# Design review: a minibinder for the HPt domain-containing protein of Desulfovibrio

The target is an HPt domain-containing protein from Desulfovibrio, possibly one domain of a longer chain. HPt domains are known for relaying phosphoryl groups in bacterial signalling.

Target sequence: MVLNRHGAMQLLGLDADCYEELLNVMRGEVGEWLIFFQQADRCETEMLRARAHRLKSDAANIGAERVRHAARVLEQAIREKQQADEVEHFRRLLVQELRELERAIV

The starting design is an 85-residue minibinder.

Starting sequence: SIADYMRSYIASVDPKSKASPGILKLLLQQYQQLEEELAAAESGEIDASDEEIEEIKEFIEEVIENFGKEQEKYEQDQADEALNN

Here is the predicted structure of the unmutated complex.
Amino acid sequence: MVLNRHGAMQLLGLDADCYEELLNVMRGEVGEWLIFFQQADRCETEMLRARAHRLKSDAANIGAERVRHAARVLEQAIREKQQADEVEHFRRLLVQELRELERAIV
Amino acid sequence: SIADYMRSYIASVDPKSKASPGILKLLLQQYQQLEEELAAAESGEIDASDEEIEEIKEFIEEVIENFGKEQEKYEQDQADEALNN
């Protein structure tokens, strides 16, 4: 799911109003994630892995299941030392999912 | 424990405050997840380099610091609301 609201509310113990206010605060953070991964071809591979690792957990906590999955795949590809073209493909897929998440929070 | 402190503080927060209960609960969840990851890495349950273990510790410190900053923000917002009533 682009945004599993019910699952995140259960995980965090929030009612709907509190969860929506959390998402409003998180909109800026999602924008910063998007900016980083759009320009990540200019950073070291280990920095890209570390940021994908953190995004995996942060996305899961707010119910962004598709972003979590794309971040996990990107991190794993880097750990397995897959070819640069494959890593770039997974980075672009993560960027697509971040755009969908950004639209879902509006 | 630090987690017990965070839970106690969260229990004292107005549950109908806008973003603060959600942010504090998110930070508690992040703290617990990082502590579990650290324990698994140090026990060898997951493969982690010394550098990755240090990274986890740095993020734990960051989450604790951010929790404190959010406490200050919440308490300031509560004080401001009292003055405007």

Every pose and ranking here is computed from predicted structures and judged at the interface; nothing has been measured, and whether any candidate really binds is unknown.

The binder meets the target with its second and third helices. On helix 2, I23 rests on target V25, L26 on N61, and Q29 on L11 and L12. K25 reaches the loop at G13 and L14. Further along, Q30, Q33 and E37 hydrogen-bond to target D58, N61 and H53. Helix 3 is acidic: E52 and E55 pair with target arginines but also sit near E46, which shares their charge, while F59 lies against R54. Each candidate below is compared with the parent sequence, meaning the best design so far.

## K to Q at position 25, Q to S at position 33

In the parent sequence, K25 hydrogen-bonds to the backbone of target G13 and lies against L14, while Q33 hydrogen-bonds to N61. Both substitutions shorten or neutralize a polar side chain.

The candidate ranks far worse, and the parent sequence stays. The prediction settles on no reliable pose, so no new contacts can be read. Losing lysine's charge and glutamine's length may both matter, but the pair cannot be separated.

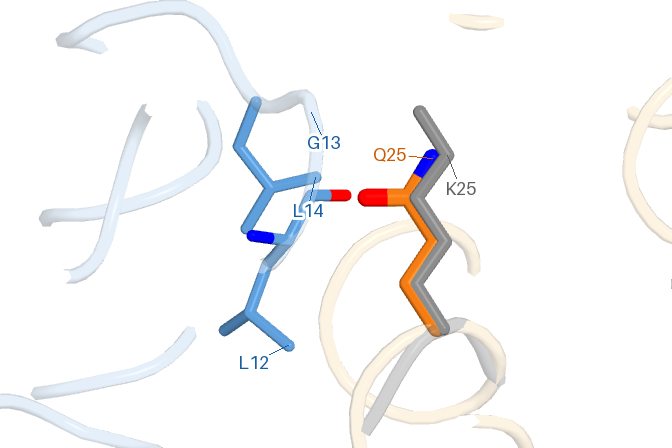
K25Q near target L12, G13 and L14, laid onto the earlier design's pose, with the old side chain gray, the new one orange and the target's residues blue. Here and below, any dashes link polar atoms that lie close in one sampled model; the text goes by what most predictions agree on, which may be fewer bonds.

## Q to V at position 29

Q29 sits mid-helix, with its polar side chain against two greasy target residues, L11 and L12. Valine is smaller and nonpolar.

This single substitution is predicted to boost binding by a large margin, and it becomes part of the parent sequence. V29 keeps L12, L26 now also reaches L12, and P21 touches C18. The likely reason is that a nonpolar side chain suits a leucine surface better than an amide does.

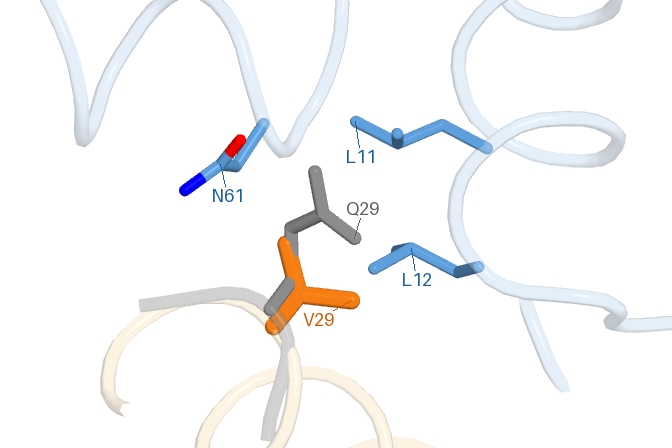
Q29V beside target L11, L12 and N61.

## E to Y at position 62

E62, on helix 3, forms a salt bridge with target R54. Tyrosine replaces the negative charge with a large, neutral aromatic ring.

The candidate ranks far lower than the parent sequence, which is kept. Again no dependable pose emerges. Since this substitution stands alone, the result points at position 62 itself, and the probable cause is the loss of a negative charge opposite an arginine.

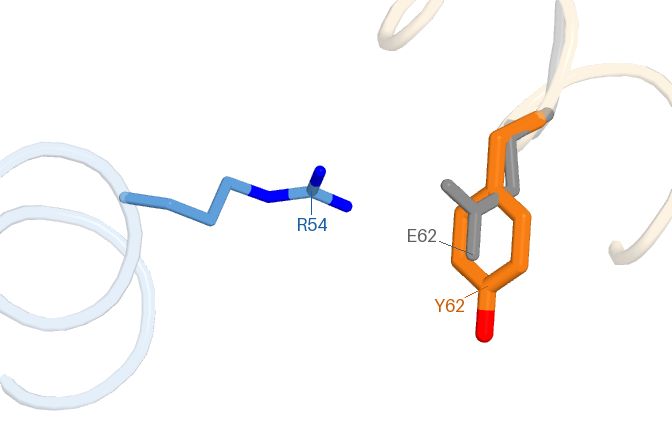
E62Y facing target R54, laid onto the earlier design's pose.

## G to A at position 22, F to H at position 59

G22 has no side chain to offer and only grazes target L14, C18 and L22. F59 lies against R54 from helix 3. One substitution adds a methyl group; the other trades a greasy ring for a more polar one.

The pair ranks better and is carried forward. A22 now rests firmly on L14, C18 and L22, and H59 keeps its place against R54. Nearby, E55 shifts its salt bridge from R49 to R54 and moves away from E46, while V29 regains L11 and P21 lets go of C18. The added methyl probably helps fill the greasy surface, though the two substitutions are not tested apart.

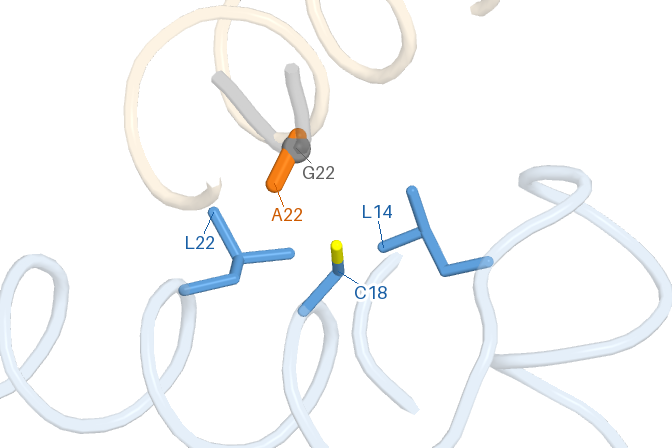
G22A against target L14, C18 and L22.

## A to H at position 22, Q to E at position 33

A22 now covers L14, C18 and L22, and Q33 hydrogen-bonds to N61. Histidine is much bulkier and more polar than alanine; glutamate keeps glutamine's approximate size but adds a negative charge.

The candidate is predicted to bind far more weakly, so the parent sequence is unchanged. H22 touches L14 and C18 and gains a hydrogen bond to E21, and E33 still bonds to N61, but K25 loses its bond to the G13 backbone. Contacts alone do not account for so large a drop; a bulky polar group in a small greasy spot may contribute.

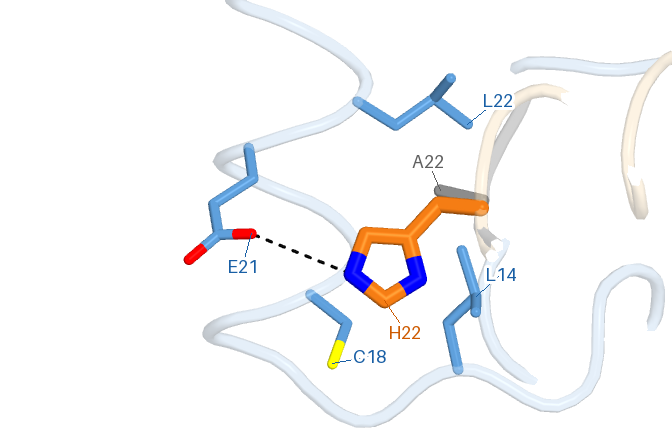
A22H near target L14, C18, E21 and L22.

## Q to M at position 30, Q to E at position 33

Both glutamines bond to the target's polar stretch, Q30 to D58 and Q33 to N61. Methionine at 30 cannot hydrogen-bond in the same way, and glutamate at 33 brings charge.

This version ranks worse and is set aside. M30 only skims D58 and N61, while E33 bonds to both S57 and N61. A greasy side chain beside polar residues is a plausible weakness, although E33 may share the blame.

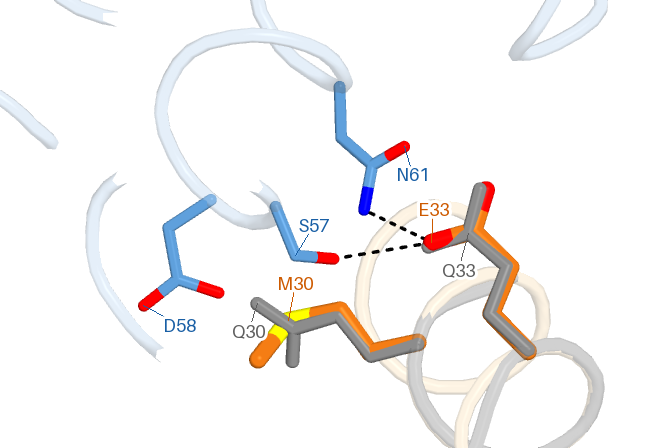
Q30M and Q33E beside target S57, D58 and N61.

## P to F at position 21, I to V at position 23

P21, near the start of helix 2, has no steady target contact in the parent sequence. I23 sits against V25. Phenylalanine adds a large aromatic surface, while valine trims the neighbor slightly.

The combination ranks higher, and both substitutions are retained. F21 now reaches L14, V23 still covers V25, and K25 trades its bond to the G13 backbone for contact with G13 itself. The new greasy contact at 21 is the likeliest help, but the credit cannot be divided with certainty.

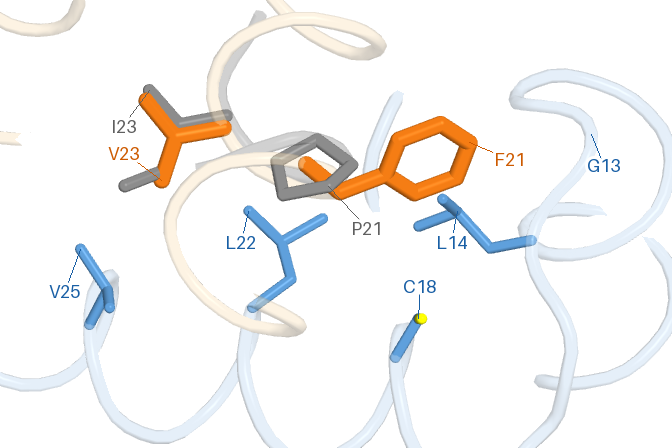
P21F and I23V near target G13, L14, C18, L22 and V25.

## K to F at position 25, E to D at position 62

K25 lies against G13 and L14, and E62 holds its salt bridge with R54. Phenylalanine gives up the positive charge; aspartate keeps the negative one on a shorter side chain.

Binding is predicted to diminish, and the parent sequence stands. D62 still pairs with R54, and F25 covers L12 and L14. Yet K18 loses E21, A22 loses L14 and L26 loses L12, even as the backbone of D47 bonds to R79. Those losses fit the lower rank, and a missing positive charge at 25 may add to it.

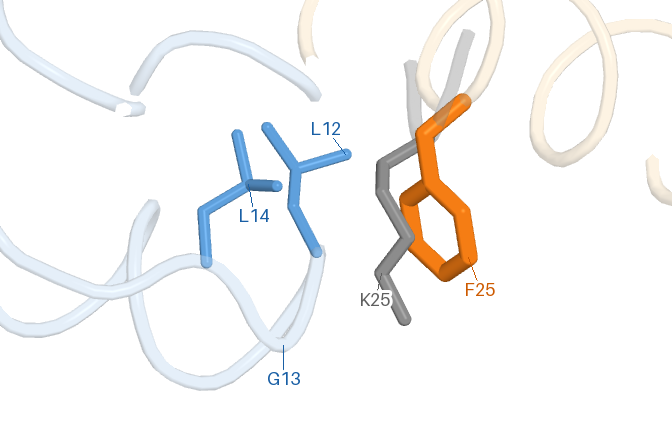
K25F beside target L12, G13 and L14.

## E to N at position 55

E55 forms a salt bridge with R54 on the target. Asparagine is neutral and shorter.

The candidate ranks about level with the parent sequence, which is not replaced. N55 comes only loosely near E46, R49, A50 and R54. Perhaps the charge is expendable here because E62 also pairs with R54.

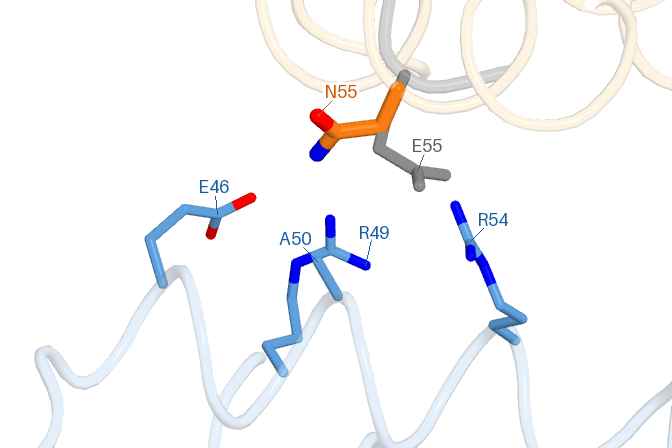
E55N among target E46, R49, A50 and R54.

## A to L at position 19, E to D at position 58

A19 skirts E21 and V25, and E58 passes close to R54 without a firm contact. Leucine adds greasy bulk to helix 2; aspartate shortens the acid on helix 3.

The candidate ranks far worse and goes no further. The whole binder adopts a different pose, in which L19 meets V25, M26, E29, W33, D58 and I62, while D58 of the binder has no steady contact. The extra bulk at 19 may favor this other arrangement, but the contacts do not prove it.

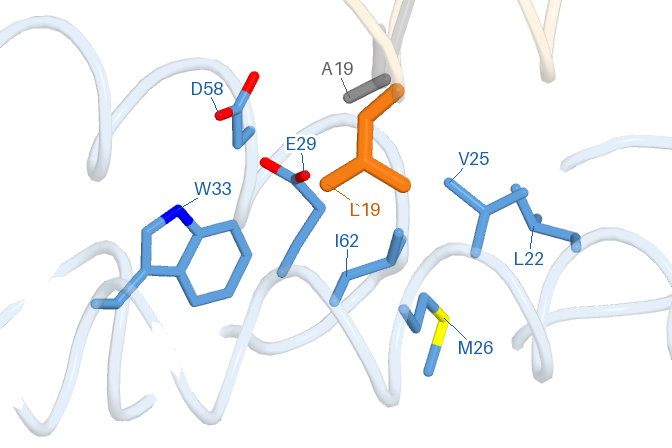
A19L near target L22, V25, M26, E29, W33, D58 and I62, with the old binder laid onto the new pose.

## L to E at position 26, Q to N at position 33

L26 covers L12, L22 and N61, and Q33 hydrogen-bonds to N61. Glutamate puts a charge among greasy neighbors; asparagine is one step shorter than glutamine.

This candidate ranks lower, leaving the parent sequence in place. E26 touches the same three residues and bonds to N61, but lies near the like-charged D58. N33 merely brushes N61, and contacts from K18 to E21 and V29 to L11 disappear. The charge at 26 is a reasonable suspect, with N33 a possible partner.

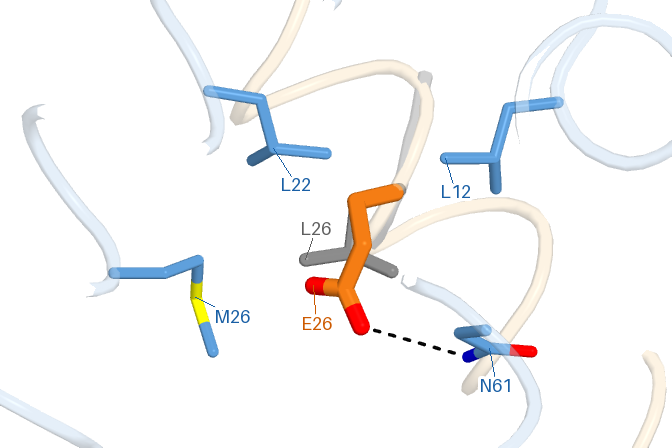
L26E near target L12, L22, M26 and N61.

## K to R at position 25

K25 rests against G13 and L14. Arginine keeps the positive charge on a larger side chain.

Predicted binding is essentially unchanged, so the parent sequence is kept. R25 stays on L14 and hydrogen-bonds to the backbone of L12 in place of its G13 contact. Preserving the charge probably explains why the swap is tolerated.

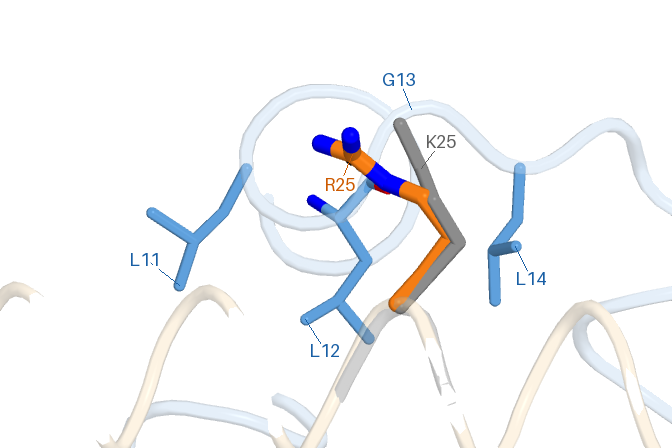
K25R near target L11, L12, G13 and L14.

## F to Y at position 21, V to L at position 23

F21 covers L14, and V23 covers V25. Tyrosine retains the aromatic ring and adds a hydroxyl; leucine is a little larger than valine.

The candidate ranks about the same and does not displace the parent sequence. Y21 still sits on L14, L23 touches L22 and V25 only lightly, and L26 picks up M26. Similar greasy character at both positions likely keeps the balance.

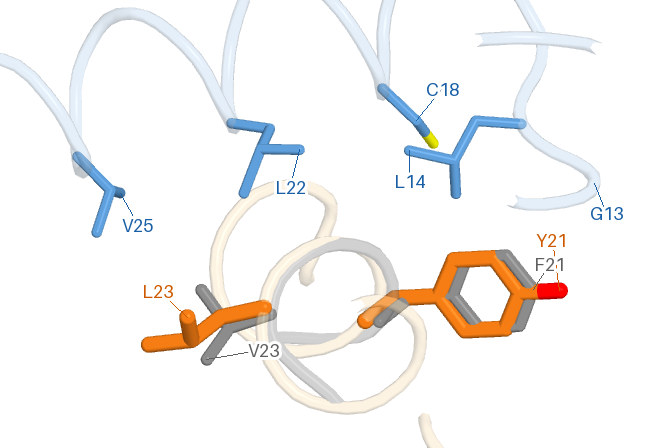
F21Y and V23L near target G13, L14, C18, L22 and V25.

## K to W at position 25, V to M at position 29

K25 contacts G13 and L14, and V29 rests on L11 and L12. Tryptophan is large, aromatic and uncharged; methionine is longer and more flexible than valine.

The pair is predicted to bind much more weakly, and the parent sequence remains. W25 bonds to the L12 backbone and touches L14, much as arginine does, while M29 keeps only L12. K18, A22 and L26 also lose their contacts with E21, L14 and L12. Losing the positive charge at 25 may hurt, but neither substitution can be judged alone.

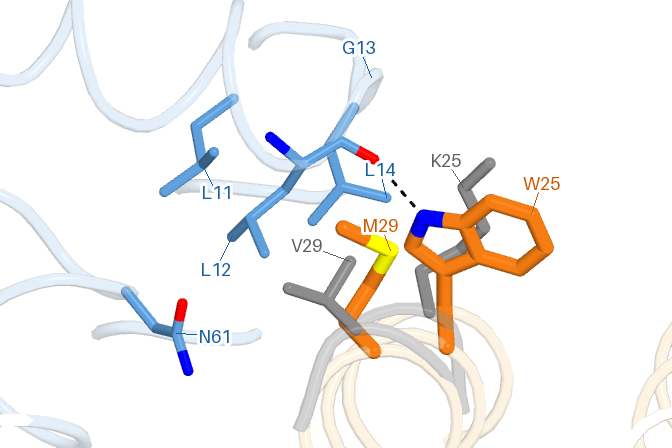
K25W and V29M near target L11, L12, G13, L14 and N61.

## E to D at position 55, E to Y at position 58

E55 pairs with R54, and E58 comes near the same arginine without settling. Aspartate shortens one acid, and tyrosine replaces the other with a neutral ring.

There is no clear change in rank, so the parent sequence carries on. D55 gives up R54 and sits near the like-charged E46, Y58 finds no steady contact, and Q30 loses its bond to D58. The contacts alone would suggest a decline, so they do not explain this result.

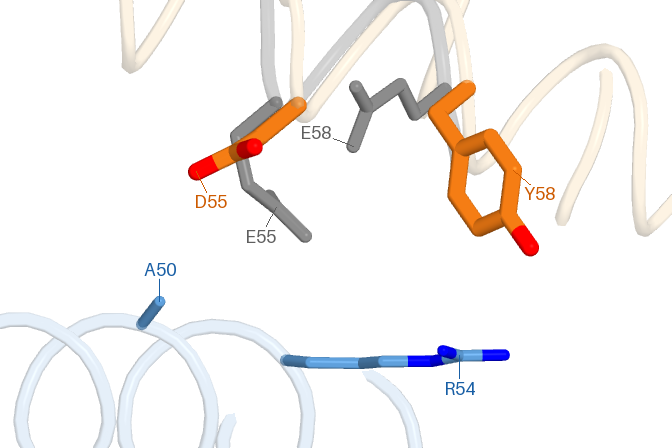
E55D and E58Y near target A50 and R54.

## K to R at position 25, E to Q at position 51

K25 again starts on G13 and L14, while E51 lies against E46, a residue of like charge. Glutamine removes that repulsion without much change in size.

The outcome is level with the parent sequence, which is retained. R25 bonds to the L12 backbone and rests on L14, and Q51 has only a loose contact with E46. Easing the repulsion may be offset by the lost contact.

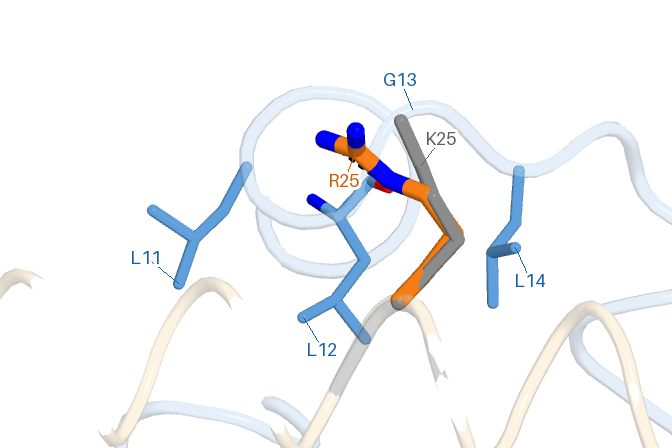
K25R near target L11, L12, G13 and L14.

## The best design

The best candidate carries F21, A22, V23, V29 and H59, and ranks far better than the starting design. Its interface is predicted with confidence.

Best sequence: SIADYMRSYIASVDPKSKASFAVLKLLLVQYQQLEEELAAAESGEIDASDEEIEEIKEHIEEVIENFGKEQEKYEQDQADEALNN

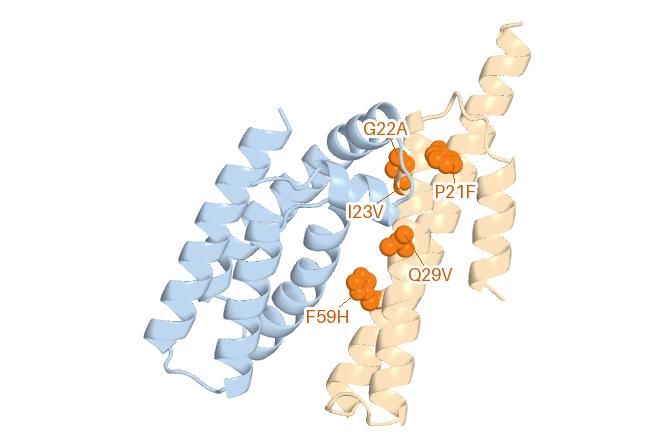
The whole complex, with the target pale blue, the binder pale orange and the side chains that differ from the start shown as orange spheres.

## What this target wants from a binder

The predictions favor a greasy face on helix 2 against target L11, L12, L14, C18, L22 and V25. Position 29 gives the clearest lesson: valine beats glutamine on its own. Alanine suits 22, an aromatic residue suits 21, and valine or leucine serves at 23, though these were tested in pairs. Leucine looks preferable to glutamate at 26, with the same caution.

Position 25 favors a positive charge. Arginine matches lysine, whereas glutamine, phenylalanine and tryptophan all appear in weaker candidates, each alongside another substitution.

Toward D58 and N61, polar side chains look safest. Glutamine at 33 outlasts serine, glutamate and asparagine, but never in isolation. Glutamine at 30 seems better than methionine, even though its bond to D58 can vanish without an evident penalty.

On helix 3, keep an acid at 62 to face R54; tyrosine alone there is predicted to be very costly. Positions 51 and 55 are more forgiving, and histidine at 59 is compatible with R54. Avoid bulk at 19 and 22, charge within the greasy patch, and uncharged replacements at 25, remembering that most of these warnings come from paired substitutions.